# Mutations on two helices: a minibinder for the F-93 winged-helix domain protein

The target is an F-93 winged-helix domain-containing protein from Halobacteria. The binder is a 90-residue minibinder.

Target sequence: MALVDERKVQVLDYIHDNEPITGYDIASDKDNDIDYTQSYIYDVLGELEDEGMIEVADREPEGRKRVHYQLTENGRLLLEALDRIDP

Starting binder sequence: NRKLSIEELKRIVFNMIETGVIDPEAIAILKEQLPSSTYNFLYFLLKAAEEKAREFEANPSPESRARLERMTERFKKAAANALEQWEKEQ

Co-folded model of the target and the binder:
Amino acid sequence: MALVDERKVQVLDYIHDNEPITGYDIASDKDNDIDYTQSYIYDVLGELEDEGMIEVADREPEGRKRVHYQLTENGRLLLEALDRIDP
Amino acid sequence: NRKLSIEELKRIVFNMIETGVIDPEAIAILKEQLPSSTYNFLYFLLKAAEEKAREFEANPSPESRARLERMTERFKKAAANALEQWEKEQ
């Protein structure tokens, strides 16, 4: 079986470095290492949320129309376990 | 349907992380007794631990063994944290 978590780990890494961030910003950044279509990125975000690794960041109601994501504690612990970030 | 204690749930999860083997009967217990987000997170950890065990088996060395042992302890820490958060919320 292919490494099923590769896309998820890449997205988690990107969120860690840029949080809070929108799915639009993730999908639009041509310089990130994530080479997926925009619709694919939103699918991965949904999966990460269902797995409790990311969450909607608190946001001000005024002026913001897009959902911003951040890592949960579990998401950070996963990245630490995979040697992606330091404790 | 007997509810397992957090210590019994940890034992089940830790054994699978340490061996890199996912037991279907243990998975059924976890899925039945935990909320979906906790279960989904633990399942992801178990699959990651399984993958890292297979990577070690494919290329064993003192360095890859040390790496696997370190990752295993960190997977266990993440699993324990998730279970403890769930217990606190009950």
């Amino acid at each position: 079986m292919a490494l099923v978590d590769e896309r998820k780990v890449q997205v988690l890494d990107y969120i860690h470095d840029n949080e809070p961030i929108t799915g639009y910003d993730i999908a639009s950044d041509k310089d990130n290492d994530i080479d997926y279509t925009q619709s694919y990125i939103y699918d991965v975000l949904g999966e990460l949320e269902d797995e409790g690794m990311i969450e909607v960041a608190d946001r001000e109601p005024e002026g913001r129309k897009r959902v911003h994501y951040q890592l949960t504690e579990n998401g950070r612990l996963l990245l630490e376990a995979l040697d992606r970030i330091d404790p | 349907n007997r509810k397992l204690s957090i210590e019994e749930l940890k034992r089940i999860v830790f054994n699978m992380i340490e061996t890199g083997v996912i037991d279907p009967e243990a998975i059924a217990i976890l899925k039945e007794q935990l909320p979906s987000s906790t279960y989904n997170f633990l399942y992801f950890l178990l699959k990651a631990a399984e993958e890292k065990a297979r990577e070690f088996e494919a290329n064993p060395s003192p360095e890859s063994r040390a790496r696997l042992e370190r990752m295993t302890e960190r997977f266990k820490k993440a699993a324990a944290n998730a279970l403890e958060q769930w217990e606190k919320e009950q």

The structures here are computed, not measured, and each change in binding is only a structure prediction model's rating of that variant's interface.

In the starting model, the binder meets the target with helices 3 and 4. On helix 3, Phe41 and Phe44 lie against target Met53, with Asn74, Asp5 and Leu78 nearby. Asn40 hydrogen-bonds to the backbone of target Asp50, and Glu51 rests on target Leu3. On helix 4, Arg70 and Arg74 form salt bridges with target Asp83. Met71 and Phe75 cover target Leu82, while Lys77, Ala78 and Asn81 line target Leu77.

Each trial changes two residues of the parent sequence, the best design so far. A pair is carried forward only if it beats that parent.

## Trial 1: Ala48Tyr/Arg74Tyr

Two tyrosines are introduced, one replacing a small residue on helix 3 and one a positive charge on helix 4. How does the interface respond?

Prediction: the modelled interaction becomes much weaker, and the parent sequence stands. Arg74 had a salt bridge to target Asp83 and a hydrogen bond to the backbone of Glu80; Tyr74 keeps only the contact with Ala81. Tyr48 gains target Leu82, but Met71 loses it. A likely reason is that neutral tyrosine cannot replace arginine's charge beside an aspartate.

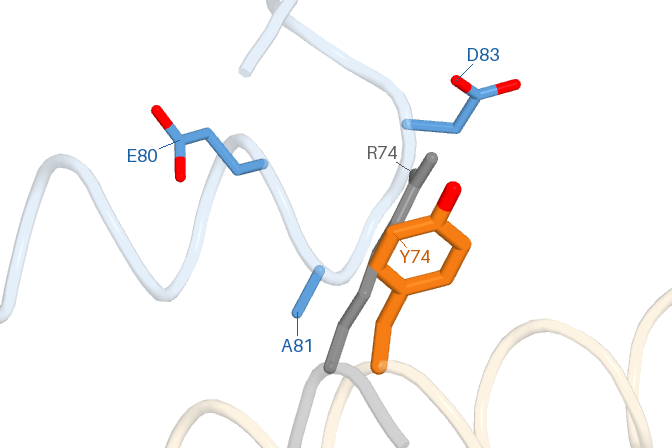
Close-up of Arg74Tyr near target Glu80, Ala81 and Asp83, with the old side chain in gray, the new one in orange and the target's residues in blue. In every panel, a dashed line is a polar contact in that particular model; the text goes by what most predictions agree on, which may be fewer bonds.

## Trial 2: Glu51Gln/Gln85Phe

Glu51, late in helix 3, loses its charge, and Gln85, near the end of helix 4, becomes aromatic. Does the pair help?

Prediction: predicted affinity drops sharply, so neither mutation is kept. In the parent sequence, Glu51 rests on target Leu3 and Gln85 only grazes Glu73. The variant has no reliably modelled placement, so contacts cannot explain the loss or divide it between the two.

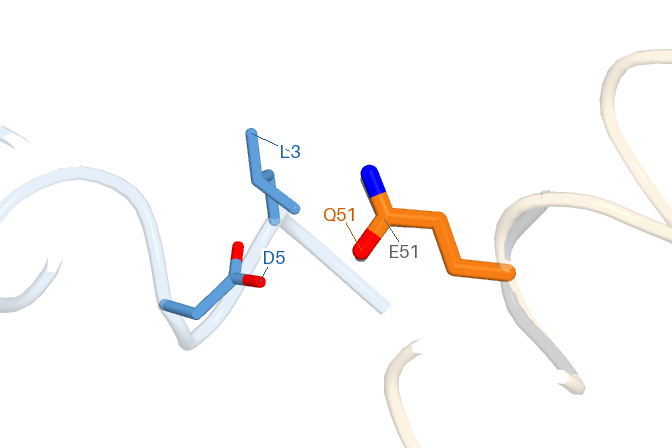
Close-up of Glu51Gln near target Leu3 and Asp5, with the variant laid onto the earlier design's pose.

## Trial 3: Arg70Phe/Lys77Phe

Two positive residues on helix 4 become phenylalanines. Is added aromatic surface a fair exchange for charge?

Prediction: the modelled interaction gets weaker, and the parent sequence is unchanged. Phe70 has no steady target contact where Arg70 had a salt bridge to Asp83. Phe77 still covers target Leu77, as the lysine did. The lost charge pairing is the plainest candidate for the decline, though the mutations were not separated.

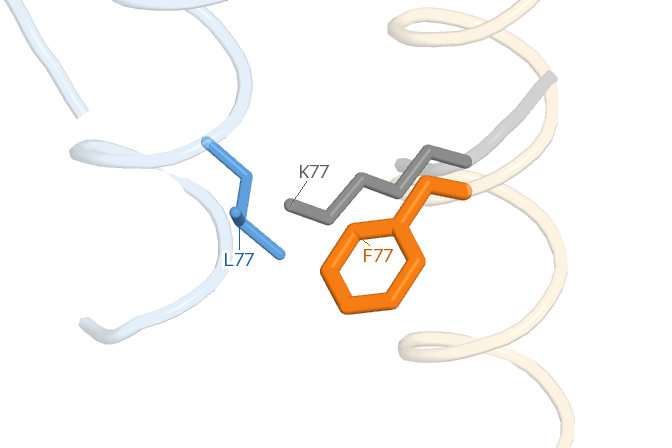
Close-up of Lys77Phe beside target Leu77.

## Trial 4: Phe44Gln/Arg70Glu

On helix 3 an aromatic residue becomes polar; on helix 4 a positive charge becomes negative. What follows?

Prediction: predicted affinity decreases by a large margin, and both changes are dropped. Phe44 touched target Asp5, Met53 and Leu78, whereas Gln44 keeps only Met53. Glu70 has no steady contact in place of the salt bridge to Asp83. Probably both hurt: one removes greasy surface, and the other sets like charges near each other.

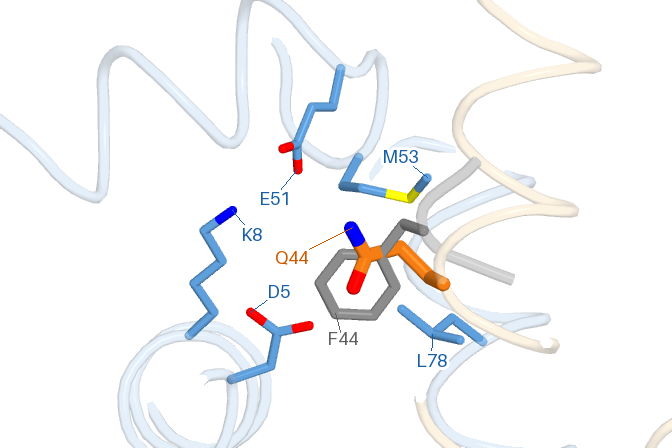
Close-up of Phe44Gln near target Asp5, Lys8, Glu51, Met53 and Leu78.

## Trial 5: Glu51Gln/Lys52Glu

Neighbouring residues on helix 3 change: Glu51 becomes neutral and Lys52 turns negative. Can the interface tolerate it?

Prediction: a large loss in predicted affinity leaves the parent sequence in place. Before the change, Glu51 lies on target Leu3 and Lys52 just reaches Leu82. The variant's pose is too uncertain to read new contacts from, so the cause stays open.

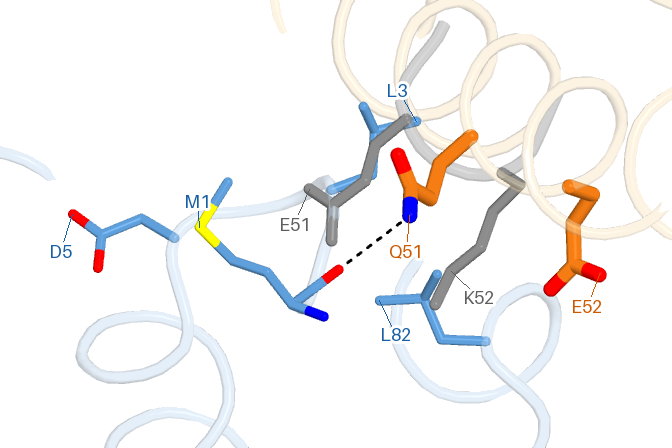
Close-up of Glu51Gln and Lys52Glu near target Met1, Leu3, Asp5 and Leu82.

## Trial 6: Phe44Ile/Arg70Glu

Position 44 now receives a greasy but non-aromatic side chain, again alongside the charge reversal at 70. Is isoleucine enough?

Prediction: the modelled interaction is far weaker, and the parent sequence remains. Ile44 still touches target Met53 and Leu78 and adds Glu51, but loses Asp5. Glu70 again lacks the salt bridge to Asp83. Since much of the contact at 44 survives, the charge reversal may carry a good part of the loss, but the pair does not prove it.

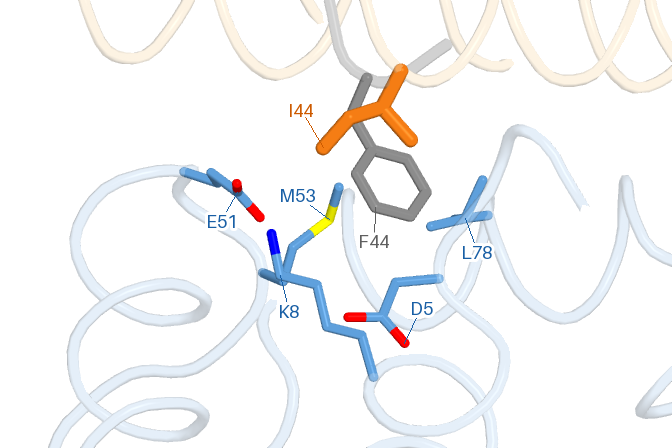
Close-up of Phe44Ile near target Asp5, Lys8, Glu51, Met53 and Leu78.

## Trial 7: Glu51Gly/Ala78Glu

Glu51 loses its side chain entirely, while small Ala78 on helix 4 becomes a charged glutamate. What happens?

Prediction: predicted affinity falls steeply, and neither change is adopted. The parent's Glu51 meets target Leu3, and its Ala78 sits on Leu77. No trustworthy pose is available for the variant. A charged side chain facing a leucine is a plausible problem, but the contacts cannot confirm it.

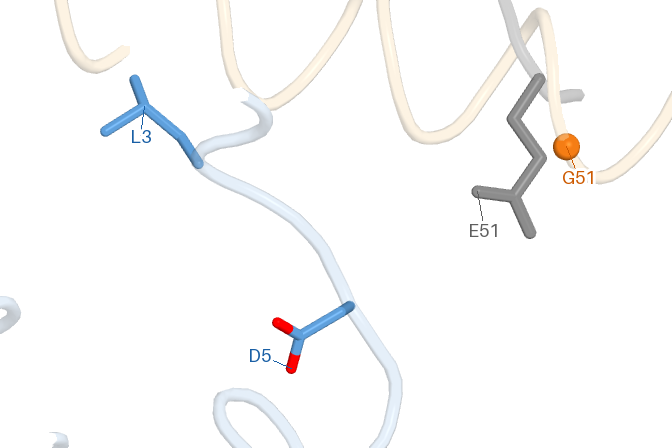
Close-up of Glu51Gly near target Leu3 and Asp5.

## Trial 8: Phe44Met/Leu45Arg

On helix 3, Phe44 becomes a flexible greasy residue and neighbouring Leu45 a long positive one. Does the binder hold its place?

Prediction: the modelled interaction weakens, so the parent sequence is retained. The binder also settles into a different pose. Met44 now touches target Pro20, Ala57 and Asp58 instead of Asp5, Met53 and Leu78. Arg45, whose leucine predecessor only grazed Leu78, touches Pro20, pairs with Asp58 and hydrogen-bonds to His68. These new contacts evidently do not make up for the original site, though why is unclear.

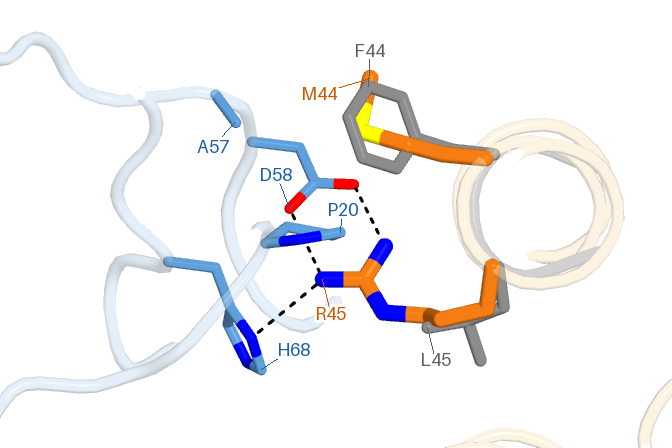
Close-up of Phe44Met and Leu45Arg near target Pro20, Ala57, Asp58 and His68, with the old binder laid onto the new pose.

## Trial 9: Lys47Gln/Glu51Asp

Lys47 on helix 3 becomes neutral, and Glu51 keeps its charge on a shorter side chain. How does this pair compare?

Prediction: predicted affinity increases, and both mutations enter the parent sequence. Gln47 lies on target Leu3, where Lys47 only grazed Met1. Asp51 touches Ala2 and Leu3, and its side chain hydrogen-bonds to the backbone of Leu3 and Val4. The unchanged Glu50 also gains Leu3. The shorter acid seems to suit this polar backbone, although the pair shares the credit.

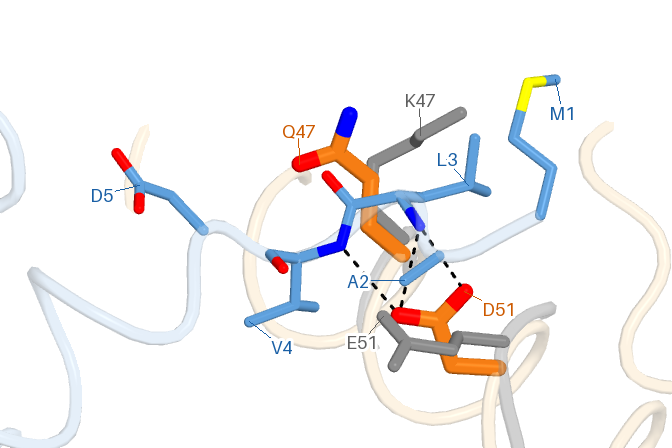
Close-up of Glu51Asp and Lys47Gln near target Met1, Ala2, Leu3, Val4 and Asp5.

## Trial 10: Leu45Phe/Asp51Val

Leu45 becomes aromatic, and the newly acquired Asp51 becomes a greasy valine. Does more hydrophobic surface pay?

Prediction: the modelled interaction grows weaker, and Leu45 and Asp51 stay. Phe45 gains target Met53, Leu77 and Leu78, but Val51 has no steady contact where Asp51 had two backbone hydrogen bonds. The pose shifts as well, costing Phe44 its touch on Val4 and Met71 its touch on Leu82. One likely factor is that valine's side chain cannot hydrogen-bond.

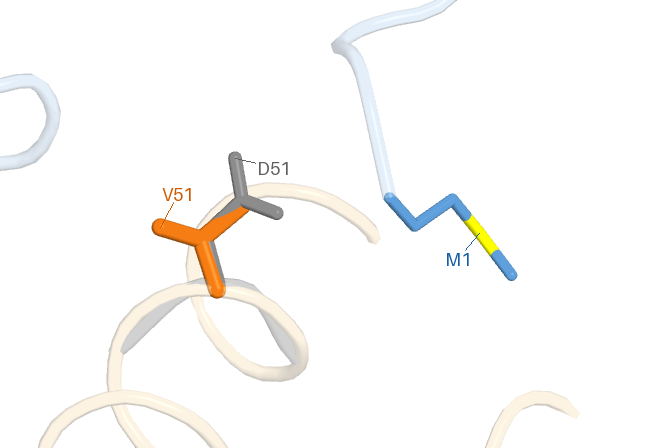
Close-up of Asp51Val near target Met1, with the old binder laid onto the new pose.

## Trial 11: Arg74Ala/Ala82Arg

On helix 4, an arginine disappears at 74 and another appears at 82. Can the charge simply move?

Prediction: predicted affinity declines greatly, so the parent sequence does not change. Ala74 keeps target Ala81 but loses the salt bridge to Asp83 and the hydrogen bond to the Glu80 backbone. Arg82 gains a hydrogen bond to the backbone of Glu51. The new bond apparently does not compensate for the lost charge pairing.

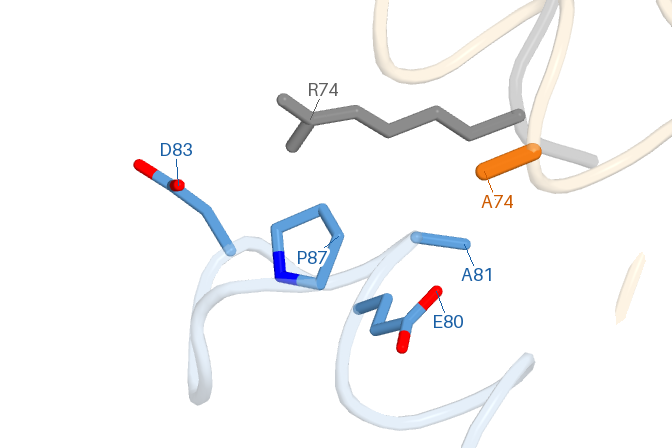
Close-up of Arg74Ala near target Glu80, Ala81, Asp83 and Pro87.

## Trial 12: Gln47Tyr/Asn81Leu

Two polar residues, one on each interface helix, become larger or greasier. Is either position ready for that?

Prediction: the modelled interaction is much weaker, and both originals are restored. Gln47 touched target Leu3, but Tyr47 finds no steady contact. Leu81 only grazes Leu77 and cannot replace the hydrogen bond Asn81 made to target Asn74. Asp51 also loses its bond to the Leu3 backbone, so damage spreads beyond the mutated positions.

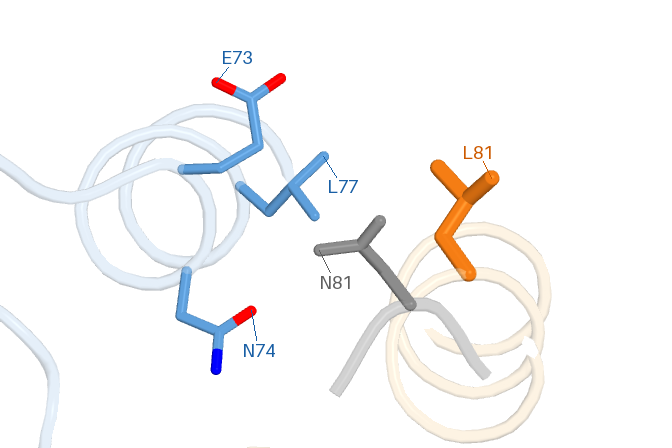
Close-up of Asn81Leu near target Glu73, Asn74 and Leu77.

## Trial 13: Phe44Ile/Phe75Met

Two phenylalanines, one on each interface helix, give way to non-aromatic greasy residues. Does hydrophobicity alone suffice?

Prediction: a large fall in predicted affinity keeps both phenylalanines in place. Ile44 retains target Met53 and Leu78 but loses Val4 and Lys8. Met75 barely reaches Ala81 and no longer covers Leu82. Loss of broad aromatic surface is a reasonable explanation, without saying which position matters more.

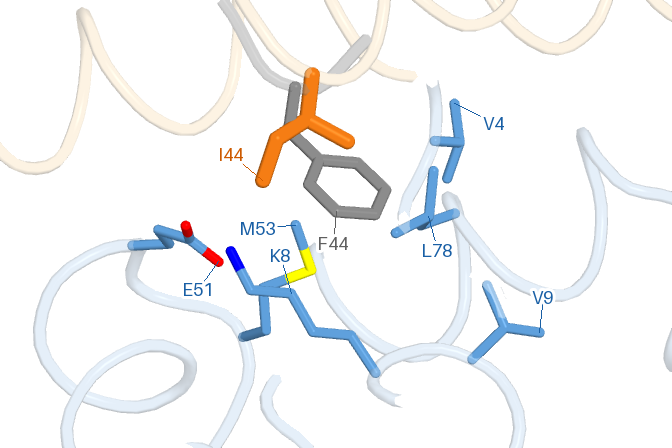
Close-up of Phe44Ile near target Val4, Lys8, Val9, Glu51, Met53 and Leu78.

## Trial 14: Glu50Arg/Arg67Tyr

Glu50 on helix 3 reverses its charge, and Arg67 on helix 4 becomes a neutral aromatic. What is the effect?

Prediction: the modelled interaction weakens severely, and the parent sequence is kept. Arg50 only grazes target Met1 where Glu50 lay on Leu3, and Tyr67 loses even Arg67's slight touch on Asp83. Nearby, Asp51 gives up its bond to the Leu3 backbone. Perhaps the positive charge at 50 disturbs its acidic neighbour.

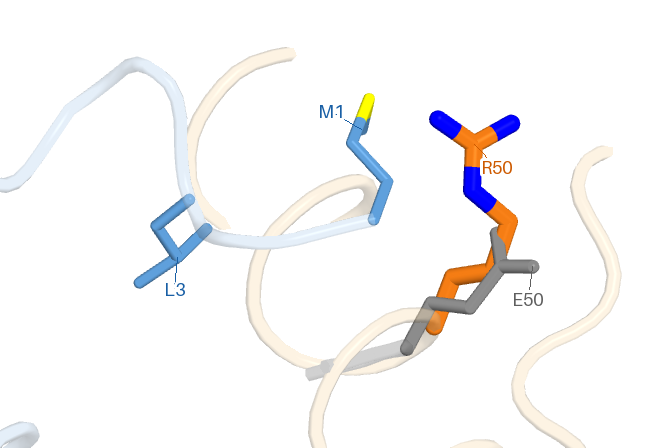
Close-up of Glu50Arg near target Met1 and Leu3.

## Trial 15: Phe41Glu/Ala82Phe

An aromatic residue leaves position 41 on helix 3, and another arrives at 82 on helix 4. Can the ring change helices?

Prediction: predicted affinity drops heavily, and neither mutation is kept. Phe82 does reach target Met53 and Asn74, the residues Phe41 had covered. Glu41 touches Gly52 and hydrogen-bonds to Asn74, while Ala78 loses Leu77. Putting a charge in a greasy spot is a likely cost, but the contacts do not fully account for so large a drop.

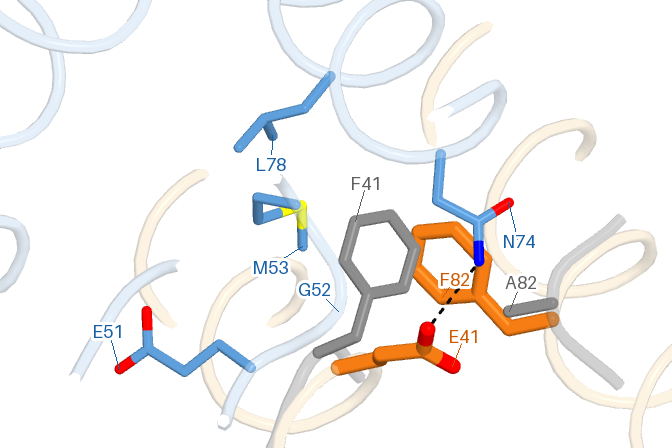
Close-up of Phe41Glu and Ala82Phe near target Glu51, Gly52, Met53, Asn74 and Leu78.

## Trial 16: Gln47Glu/Ala82Val

Gln47 gains a negative charge, and Ala82 grows slightly bulkier. Are these small steps harmless?

Prediction: far from it, as the modelled interaction becomes much weaker and the parent sequence persists. Glu47 moves from target Leu3 to Val4, and Asp51 loses Ala2 and its bond to the Leu3 backbone. Val82 grazes Asn74 just as alanine did. Crowding another negative charge near Glu50 and Asp51 may be the trouble.

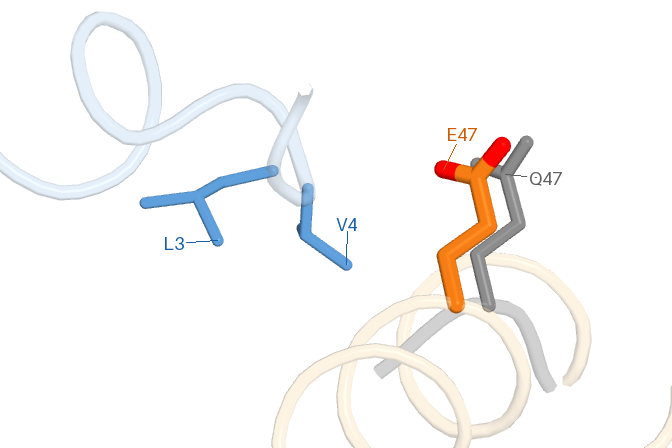
Close-up of Gln47Glu near target Leu3 and Val4.

## Trial 17: Ser37Lys/Arg67Lys

Ser37, early in the helix 3 interface, becomes a long positive residue, while Arg67 on helix 4 swaps one positive side chain for another. What changes?

Prediction: predicted affinity increases, and both lysines join the parent sequence. Lys37 now lies on target Gly52, where Ser37 only brushed Asp50 and Glu51. Lys67 grazes Asp83 much as the arginine did. A positive charge near that acidic stretch of target may help, though no salt bridge is modelled there and the mutations were not tested apart.

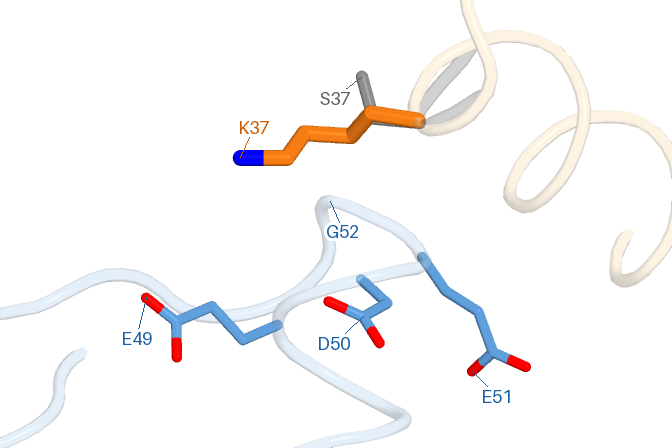
Close-up of Ser37Lys near target Glu49, Asp50, Glu51 and Gly52.

## Trial 18: Phe41Ser/Lys77Trp

Phe41 shrinks to a small polar residue, and Lys77 on helix 4 becomes a bulky aromatic. Does the interface adapt?

Prediction: the modelled interaction is greatly weakened, and both changes are set aside. Ser41 hydrogen-bonds to the backbone of target Glu51 but gives up Met53 and Asn74. Trp77 has no steady contact, whereas Lys77 covered Leu77. Losing greasy contact at both positions fits the result.

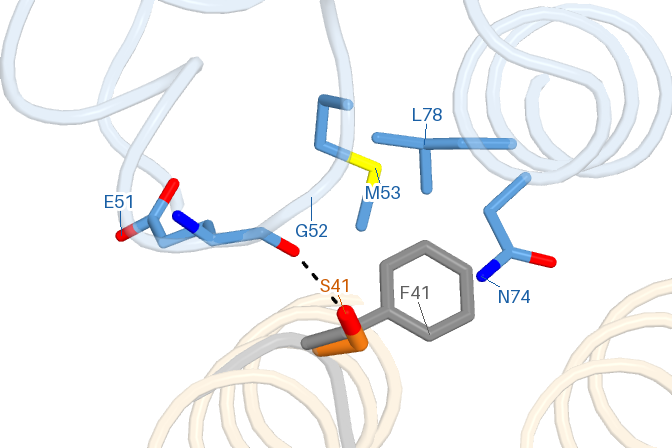
Close-up of Phe41Ser near target Glu51, Gly52, Met53, Asn74 and Leu78.

## Trial 19: Phe44Leu/Met71Phe

Phe44 becomes leucine on helix 3, while Met71 on helix 4 becomes phenylalanine. Is this rearrangement useful?

Prediction: predicted affinity falls by a large amount, and the parent sequence is left as it was. Leu44 keeps target Met53 but loses Val4 and Leu78. Phe71 holds Leu82 and adds Asp83, yet Arg70 loses its salt bridge to that aspartate. Asp51's backbone hydrogen bonds vanish too. The smaller side chain at 44 may contribute, but the losses are too widespread to assign.

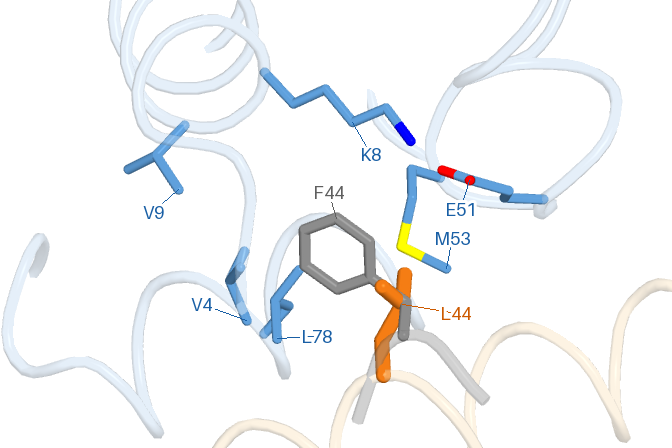
Close-up of Phe44Leu near target Val4, Lys8, Val9, Glu51, Met53 and Leu78.

## The best design

The best design carries Ser37Lys, Lys47Gln, Glu51Asp and Arg67Lys, and its predicted affinity is higher than the starting design's.

Final binder sequence: NRKLSIEELKRIVFNMIETGVIDPEAIAILKEQLPSKTYNFLYFLLQAAEDKAREFEANPSPESRAKLERMTERFKKAAANALEQWEKEQ

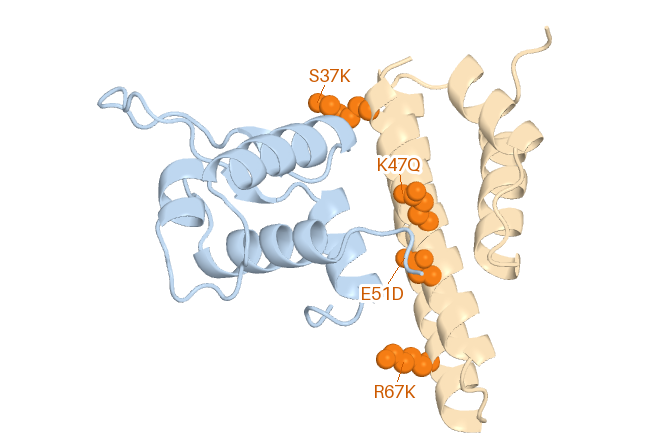
The whole final complex, with the target in pale blue, the binder in pale orange and the side chains that differ from the start as orange spheres.

## What this target wants from a binder

The predictions favor aromatic side chains at binder positions 41, 44 and 75, against the greasy patch that includes target Met53, Leu78 and Leu82. At 44, glutamine, isoleucine, methionine and leucine all came in losing pairs.

Near target Asp83, they favor arginine at 70 and 74. Every replacement tried there lost the salt bridge and ranked lower, always with a partner mutation.

Around target residues 2 to 4, a short acid at 51 looks best, with glutamine at 47 and glutamate at 50. Asp51 arrived together with Gln47, so its separate value is unknown, but glutamine, glycine and valine at 51 all appeared in weaker variants. Lysine at 37 is promising beside the acidic stretch at target Asp50 and Glu51, with the same caution about its partner.

Along target Leu77 and Asn74, the predictions favor keeping Lys77, small Ala78 and polar Asn81. The things to avoid are negative charge near Asp83, polar or charged replacements for the core phenylalanines, and extra bulk or charge at 47. A new contact is not enough by itself: several variants gained one and were still predicted to bind less well.